User: The target is a MarR family transcriptional regulator from Lactobacillaceae: MSTTNTCSKLFKAVLTDRLKDVGVTYNTWISLYFINSHDIISQNNLAKLVGITGPSMVKIVQRLDDEGLIYQQQDSKDHRKKLISLTEDGIKKYNEILSIVIEYQKTMTKGLSQKELDIVANVFDKMIRNAKKALS

The starting antibody Fv, with heavy (HC) and light (LC) chains each numbered sequentially, is: VH: EVQLVQSGAEVKKPGESLKISCKGSGYDSTYSRIGWVRQMPGKGLEWMGDILFYNSQVYYSEKFKVQVTISADKSISTAYLQWSSLKASDTAMYYCARLHPGSSEYYDYWGQGTLVTVSS VL: DIVMTQTPLSLSVTPGQPASISCRSSQSLLQSNGRNLLHWYLQKPGQSPQLLIYEASNRYEGVPDRFSGSGSGTDFTLKISRVEAEDVGVYYCMQATFLPPTFGQGTKVEIK

Computed backbone of the complex, before any changes:
């Protein structure tokens, strides 16, 4: 368990450092990832998925909007519901960052076979399910 | 130079199918969004829907979502608008337009239009 | 859907005189970021629509400076300081603050 915590912290630190080279914070990357995977997402749900506070998400959304990377559309039936999706420039930016993330992943998994990666993924899947069950 | 070139005018009878095209050139269409706009004779502009080439996701106007199908072929930078069974009320000019790549959500380039005439 | 109401629907202008077109939305188009996604298009006779003004007041590249846009919230105005023969056509406002985007009914501008 302490090895798992150390691994997680170091992986985040390495990725954060690589993202600095292109002017992107860790939470901004994770935000782009979830916006891309959900096509359209509310700002509140995005904050929940990223694991940050609402006010922190407001700052990220404002920055993404200022850079022209997201649409912010209102639901005509509920004016308080803000819907977020990627613009064409936003998808371009996401894919540019993704290539950095792929190279980072290759570095983090260097010296591991595909069989070893599959075993690790299966082990973590099982442990995550156990943890979720224990919290319920 | 950015261009959107639409397929030619069509004269059809009620009940026939039709697929019209909009081919983009002069830009990278990989992540682009193309919208379709109807203009009935002597009437204004109506937004029909749009398609994101990246994942082929289509957003339809509620009015049009059961009347038409919007699709794209990324390999030839082409968007399509199609009817399975035309009605006389489908007689109109149909424009395609490219959504600006940023957050402003305006159409910066328009096709020349495709006139569709449906009559018995 | 958001209703966009243009006035007047038809306008006959002496060459060289100003013209003004109003666009009113059924709900405020002002976003929390201070932007109004309200755009103006011109459709000249026999042509496709072309963008004139985006986000209420920004002239699109290549648009003459005799065209100006103003307004916020529900009320927007397009002004032509001196109408020229090439300005004849139908002017449309379009909102994109709400899904789905919607157009005004159009304002026909003619030279008398």
């Amino acid at each position: 368990m302490s090895t798992t915590n150390t691994c997680s912290k170091l992986f985040k630190a390495v990725l954060t450092d690589r993202l600095k080279d292109v002017g992107v914070t860790y939470n901004t990357w994770i935000s782009l990832y979830f916006i891309n995977s959900h096509d359209i997402i509310s700002q509140n749900n995005l904050a929940k998925l990223v694991g940050i506070t609402g006010p922190s998400m407001v700052k990220i959304v404002q920055r993404l909007d200022d850079e022209g990377l997201i649409y912010q559309q209102q639901d005509s039936k509920d004016h308080r519901k803000k819907l977020i999706s990627l613009t064409e420039d936003g998808i371009k930016k996401y894919n540019e960052i993704l290539s950095i993330v792929i190279e980072y992943q290759k570095t983090m998994t260097k010296g591991l076979s595909q069989k070893e990666l599959d075993i690790v993924a299966n082990v973590f899947d099982k442990m995550i399910r156990n943890a979720k069950k224990a919290l319920s | 130079e950015v261009q959107l070139v639409q397929s030619g005018a069509e004269v059809k009878k009620p009940g026939e199918s039709l697929k019209i095209s909009c081919k983009g050139s002069g830009y990278d269409s990989t992540y682009s969004r193309i919208g379709w706009v109807r203009q009935m004779p002597g009437k204004g502009l109506e937004w029909m829907g749009d398609i994101l080439f990246y994942n082929s996701q289509v957003y339809y106007s509620e009015k049009f979502k059961v009347q038409v199908t919007i699709s794209a072929d990324k390999s030839i930078s082409t968007a399509y608008l199609q009817w399975s069974s035309l009605k006389a009320s489908d007689t109109a000019m149909y424009y395609c337009a490219r959504l600006h790549p940023g957050s402003s959500e305006y159409y910066d380039y328009w096709g020349q239009g495709t006139l569709v005439t449906v009559s018995s | 859907d958001i209703v966009m109401t243009q006035t007047p629907l038809s306008l006959s202008v002496t060459p060289g005189q100003p013209a003004s077109i109003s666009c009113r939305s059924s709900q405020s188009l002002l976003q929390s970021n201070g932007r109004n996604l309200l755009h103006w298009y011109l459709q000249k006779p026999g042509q496709s629509p072309q963008l004139l003004i985006y986000e209420a007041s920004n002239r699109y590249e290549g648009v003459p400076d005799r065209f100006s846009g103003s307004g916020s919230g529900t009320d927007f105005t397009l002004k032509i300081s001196r109408v020229e023969a090439e300005d004849v056509g139908v002017y449309y406002c379009m909102q994109a603050t709400f899904l789905p985007p919607t157009f005004g009914q159009g304002t026909k501008v003619e030279i008398k």

Reply: Every structure and outcome here reflects a computed prediction of the interface, not a laboratory measurement.

User: What happens in the first step, LC Thr97→Arg?

Reply: LC Thr97, in CDR-L3, hydrogen bonds backbone to backbone with target Gln74. The mutation is predicted to diminish binding, so the start remains the reference. No reliable pose emerges, but arginine may be too long to fit where the backbones meet.

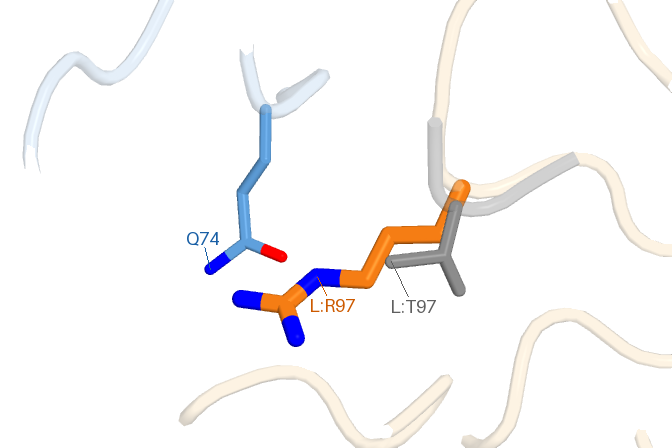
LC Thr97→Arg overlaid on the reference pose near target Gln74, with the old side chain gray, the new one orange and the target blue. Only one of the repeated predictions is pictured each time, with dashes for its possible hydrogen bonds; the text goes by what most predictions agree on, which may be fewer bonds.

User: And LC Thr97→Ser?

Reply: This replaces the same partner of target Gln74, and predicted binding is about unchanged, so the reference stays. Serine keeps the backbone bond, suggesting that threonine's methyl group is dispensable.

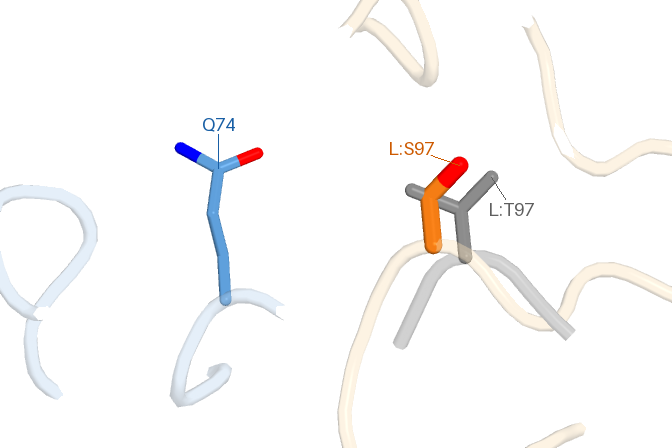
LC Thr97→Ser beside target Gln74.

User: What about HC Leu99→His, HC Gly102→Tyr and LC Asn33→Phe together?

Reply: In CDR-H3, Leu99 rests against target Tyr71, while Gly102 grazes target Gly68, Tyr71, Thr87 and Asp89. LC Asn33, in CDR-L1, hydrogen bonds to target Asp65. The combination is predicted to diminish binding sharply and is dropped. It yields no dependable pose. Crowding or a lost hydrogen bond could be responsible, but no single mutation can be blamed.

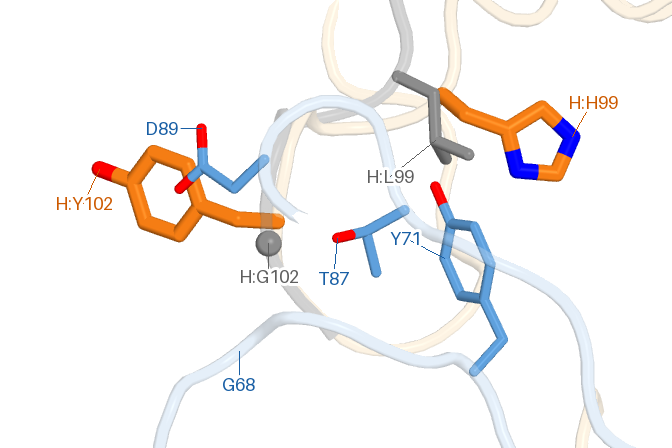
HC Gly102→Tyr and Leu99→His with target Gly68, Tyr71, Thr87 and Asp89.

User: How does LC Ala96→Thr fare?

Reply: This CDR-L3 alanine only brushes target Gln73. Predicted binding holds level, and alanine stays. Threonine's contact is just as faint, which may explain the tie, although LC Ile2 now meets target Ser76.

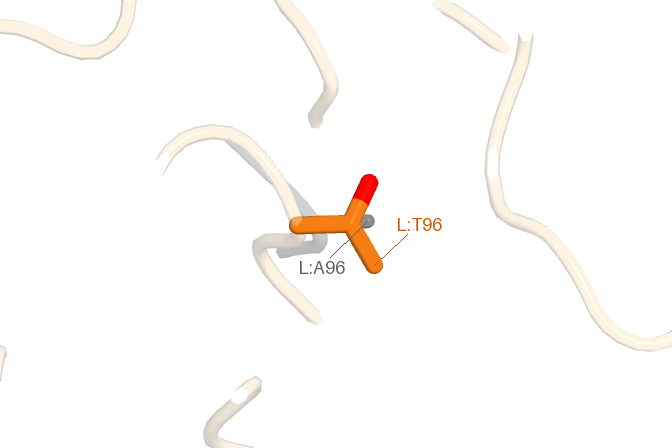
LC Ala96→Thr, with no target residue near enough to draw.

User: What does HC Ser103→Asn do?

Reply: HC Ser103, in CDR-H3, hydrogen bonds to the backbone of target Ile70. Asparagine is predicted to boost binding, and this variant becomes the reference. It keeps that bond, adds hydrogen bonds to the backbone and side chain of target Asp65, and lies against target Gly68. The longer amide probably reaches partners that serine cannot, outweighing contacts lost between HC Glu105 and target Gln73 and packing lost between LC Gln27 and target His79.

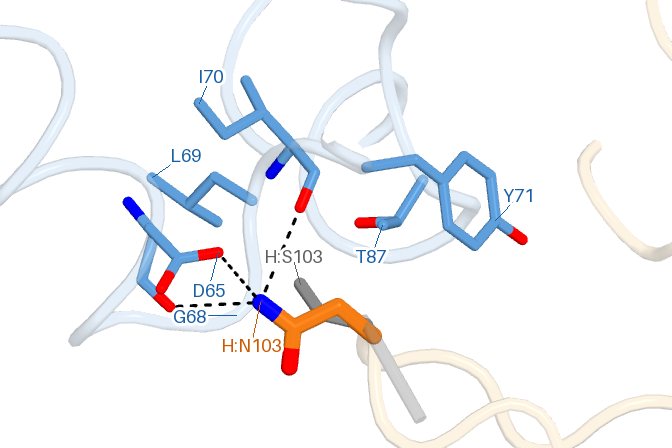
HC Ser103→Asn among target Asp65, Gly68, Ile70 and Tyr71.

User: And LC Arg35→Asn?

Reply: LC Arg35, in CDR-L1, forms a salt bridge with target Asp65. Replacing it is predicted to diminish binding greatly, so arginine stays. The variant cannot be placed with confidence; a short, neutral amide presumably lacks the reach and charge this aspartate needs.

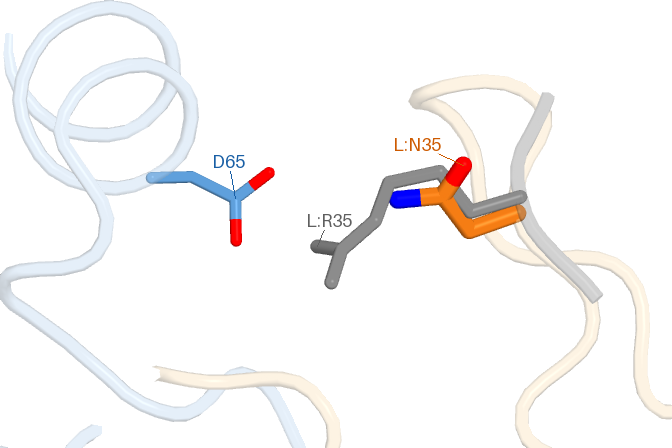
LC Arg35→Asn near target Asp65.

User: What comes of HC Gln57→Phe?

Reply: In the reference, this CDR-H2 glutamine has no consistent target contact. Binding is predicted to stay much the same, and the reference stands. The ring leans on target Asp39, and the contacts lost with HC Asn103 return, but these additions bring no clear advantage.

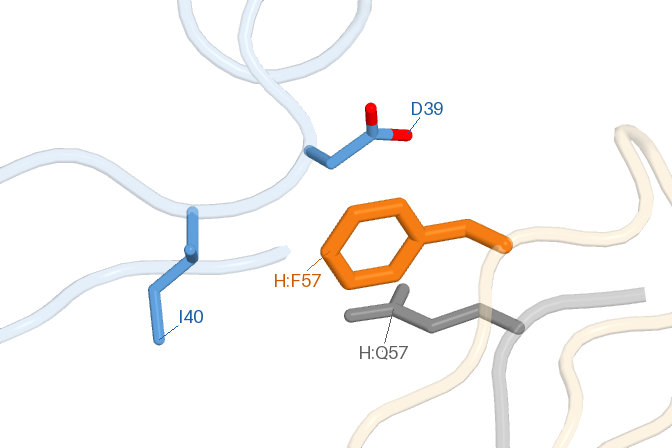
HC Gln57→Phe beside target Asp39 and Ile40.

User: How about LC Gln27→Ser?

Reply: LC Gln27, in CDR-L1, has no lasting hold on the target in the reference. The step leaves predicted binding essentially unchanged and is not kept. Serine skims target His79, while HC Gln57 and Glu105 regain contact with target Asp39 and Gln73, respectively. Such contacts seem to come and go with little consequence.

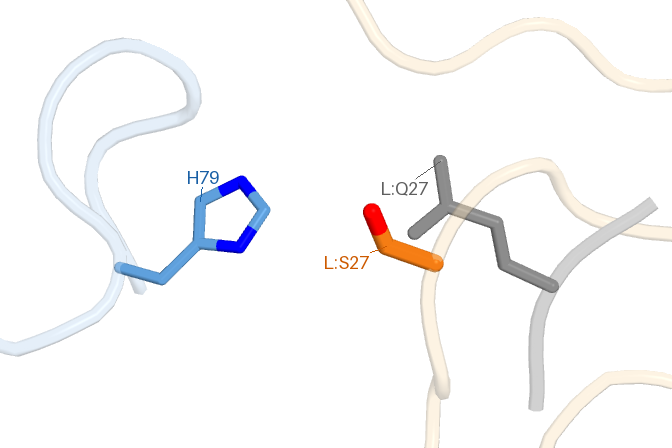
LC Gln27→Ser near target His79.

User: What if HC Pro101→Leu, LC Phe98→Tyr and LC Leu99→Ile are combined?

Reply: HC Pro101, in CDR-H3, sits against target Glu88 and shares backbone hydrogen bonds with it and Asp89. In CDR-L3, Phe98 touches target Gln74, while Leu99 touches target Gln73 and bonds through its backbone to target Gln74 and Ser76. Together the mutations are predicted to diminish binding severely, and none is retained. With no trustworthy pose, the cause is uncertain, though losing proline's rigidity or altering the LC loop's packing might misalign those backbone bonds.

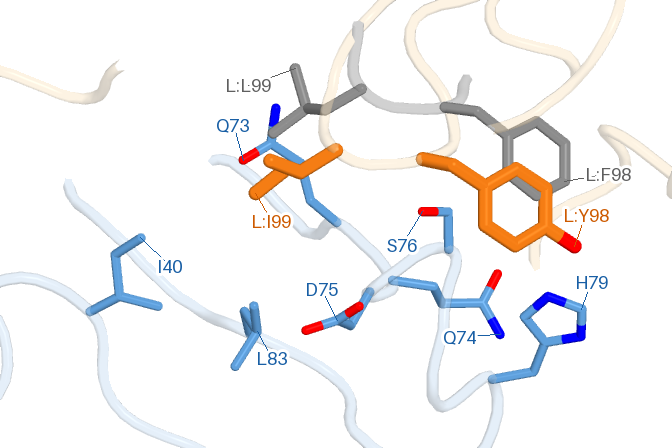
LC Leu99→Ile and Phe98→Tyr with target Gln73, Gln74, Ser76 and His79.

User: And HC Ser32→Ala, HC Arg33→Ile and HC Pro101→Leu?

Reply: In CDR-H1, Ser32 lightly contacts target Glu88, and Arg33 grazes target Tyr71 and Glu88. HC Pro101 makes its backbone bonds to target Glu88 and Asp89. This set is also predicted to diminish binding greatly and is discarded. Again no reliable pose results. HC Pro101→Leu is common to both sets, making it a suspect, but it is never tested alone.

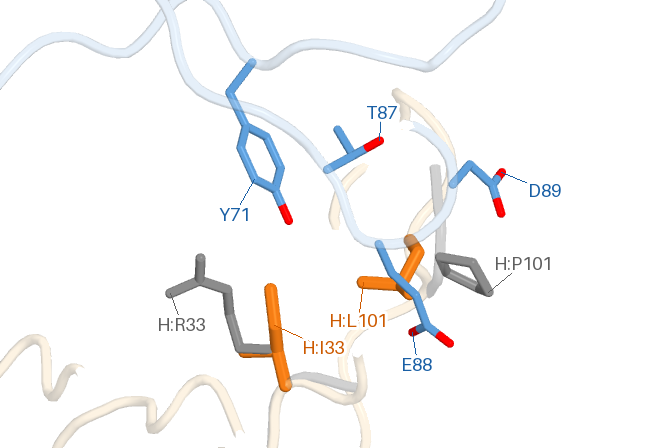
HC Pro101→Leu and Arg33→Ile overlaid on the reference pose near target Tyr71, Thr87, Glu88 and Asp89.

User: What does HC Glu105→Gly do?

Reply: This CDR-H3 glutamate lies against target Tyr71. Glycine is predicted to boost binding, giving a new reference. It hardly reaches Tyr71 itself, but HC Asn103 now packs there, the LC Ala96 backbone hydrogen bonds to target Gln73, and LC Gln27 meets target His79. Removing a long, charged side chain may let the neighboring loops settle closer.

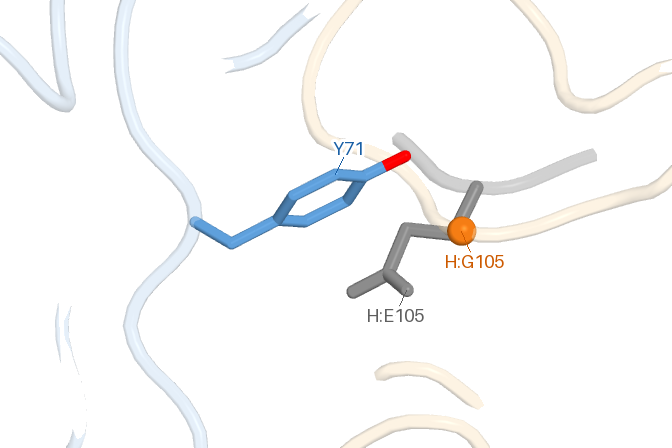
HC Glu105→Gly beside target Tyr71.

User: What about HC Ser32→Ala alone?

Reply: The serine only brushes target Glu88. No real change in binding is predicted, so the reference holds. Alanine makes the same glancing contact, and the HC Pro101 backbone gains a hydrogen bond to target Thr87. The serine hydroxyl appears to matter little.

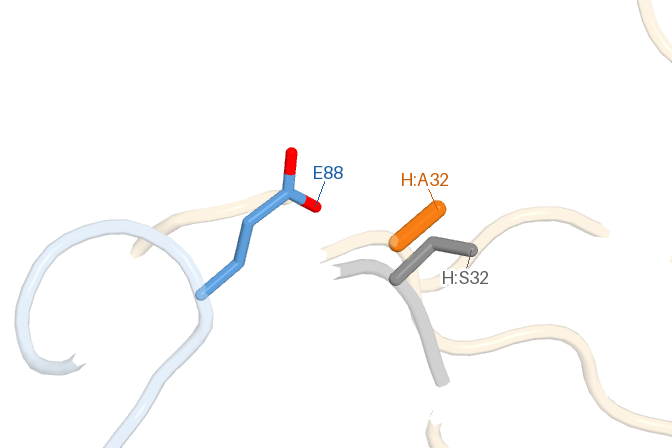
HC Ser32→Ala near target Glu88.

User: And LC Gln27→Thr?

Reply: LC Gln27 now rests against target His79. Predicted binding is about equal, and glutamine stays. Threonine preserves the contact; together with the serine result, this suggests a tolerant position.

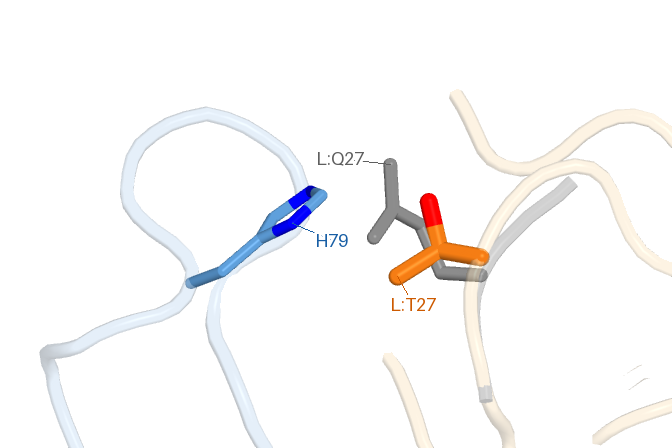
LC Gln27→Thr beside target His79.

User: What happens with HC Arg33→Tyr, HC Gln57→Phe and LC Thr97→Ser?

Reply: HC Arg33 now has no stable target contact, HC Gln57 touches target Asp39, and LC Thr97 pairs with the backbone of target Gln74. The trio is predicted to boost binding and becomes the reference. HC Tyr33 packs against target Tyr71 and Thr87 and hydrogen bonds to the backbone of target Leu86, while HC Phe57 and LC Ser97 keep their predecessors' contacts. HC Pro101 loses its backbone bond to target Glu88, and HC Asn103 leaves target Tyr71. Tyrosine's ring and hydroxyl offer a plausible explanation, since the other mutations are neutral on earlier references, but no variant isolates it.

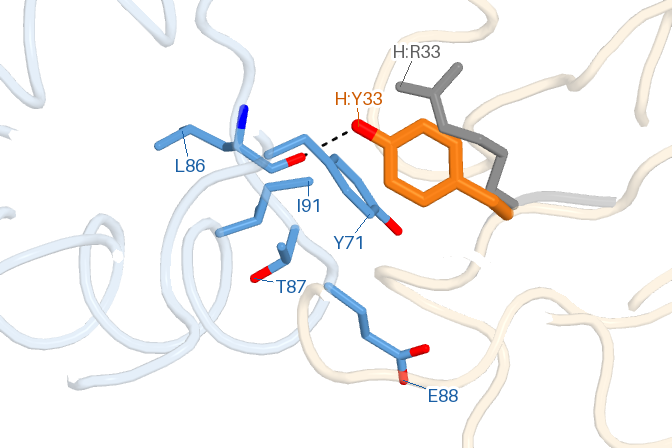
HC Arg33→Tyr among target Tyr71, Leu86, Thr87, Glu88 and Ile91.

User: Which design is best overall?

Reply: The current reference, carrying HC Arg33→Tyr, Gln57→Phe, Ser103→Asn and Glu105→Gly with LC Thr97→Ser. Together these are predicted to boost binding greatly over the start, with a confidently modelled interface. Its sequence is: VH: EVQLVQSGAEVKKPGESLKISCKGSGYDSTYSYIGWVRQMPGKGLEWMGDILFYNSFVYYSEKFKVQVTISADKSISTAYLQWSSLKASDTAMYYCARLHPGNSGYYDYWGQGTLVTVSS VL: DIVMTQTPLSLSVTPGQPASISCRSSQSLLQSNGRNLLHWYLQKPGQSPQLLIYEASNRYEGVPDRFSGSGSGTDFTLKISRVEAEDVGVYYCMQASFLPPTFGQGTKVEIK

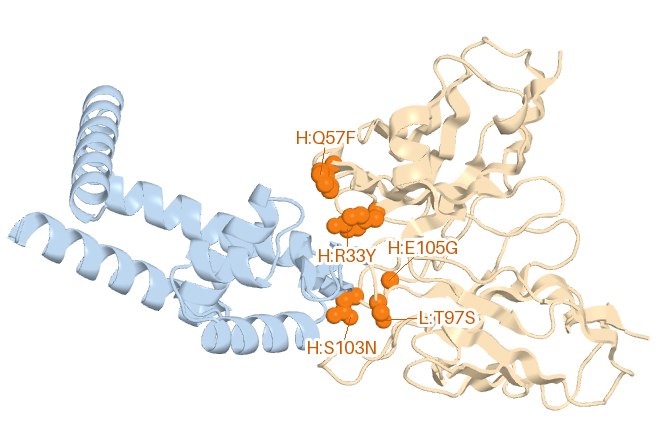
The final complex, with the target pale blue, the binder pale orange and side chains that differ from the start as orange spheres.

User: What does this target want from a binder?

Reply: The predictions favor polar partners around target Asp65: a long, positive side chain at LC 35 and hydrogen-bonding amides at HC 103 and LC 33. They favor aromatic and aliphatic packing around target Tyr71, from HC Tyr33 and Leu99, with glycine rather than glutamate at HC 105. HC Tyr31, Leu52 and Tyr54 cover the target helix around Ile91, though no step varies them. CDR-L3 pairs with the target backbone at Gln74 and Ser76, where a small serine or threonine suits LC 97.

LC 27, LC 96, HC 32 and HC 57 tolerate the substitutions tried. The predictions argue against arginine at LC 97 and against giving up the salt bridge to target Asp65. Less certainly, because the mutations come in groups, they favor leaving HC Leu99, Pro101 and Gly102 and LC Asn33, Phe98 and Leu99 intact.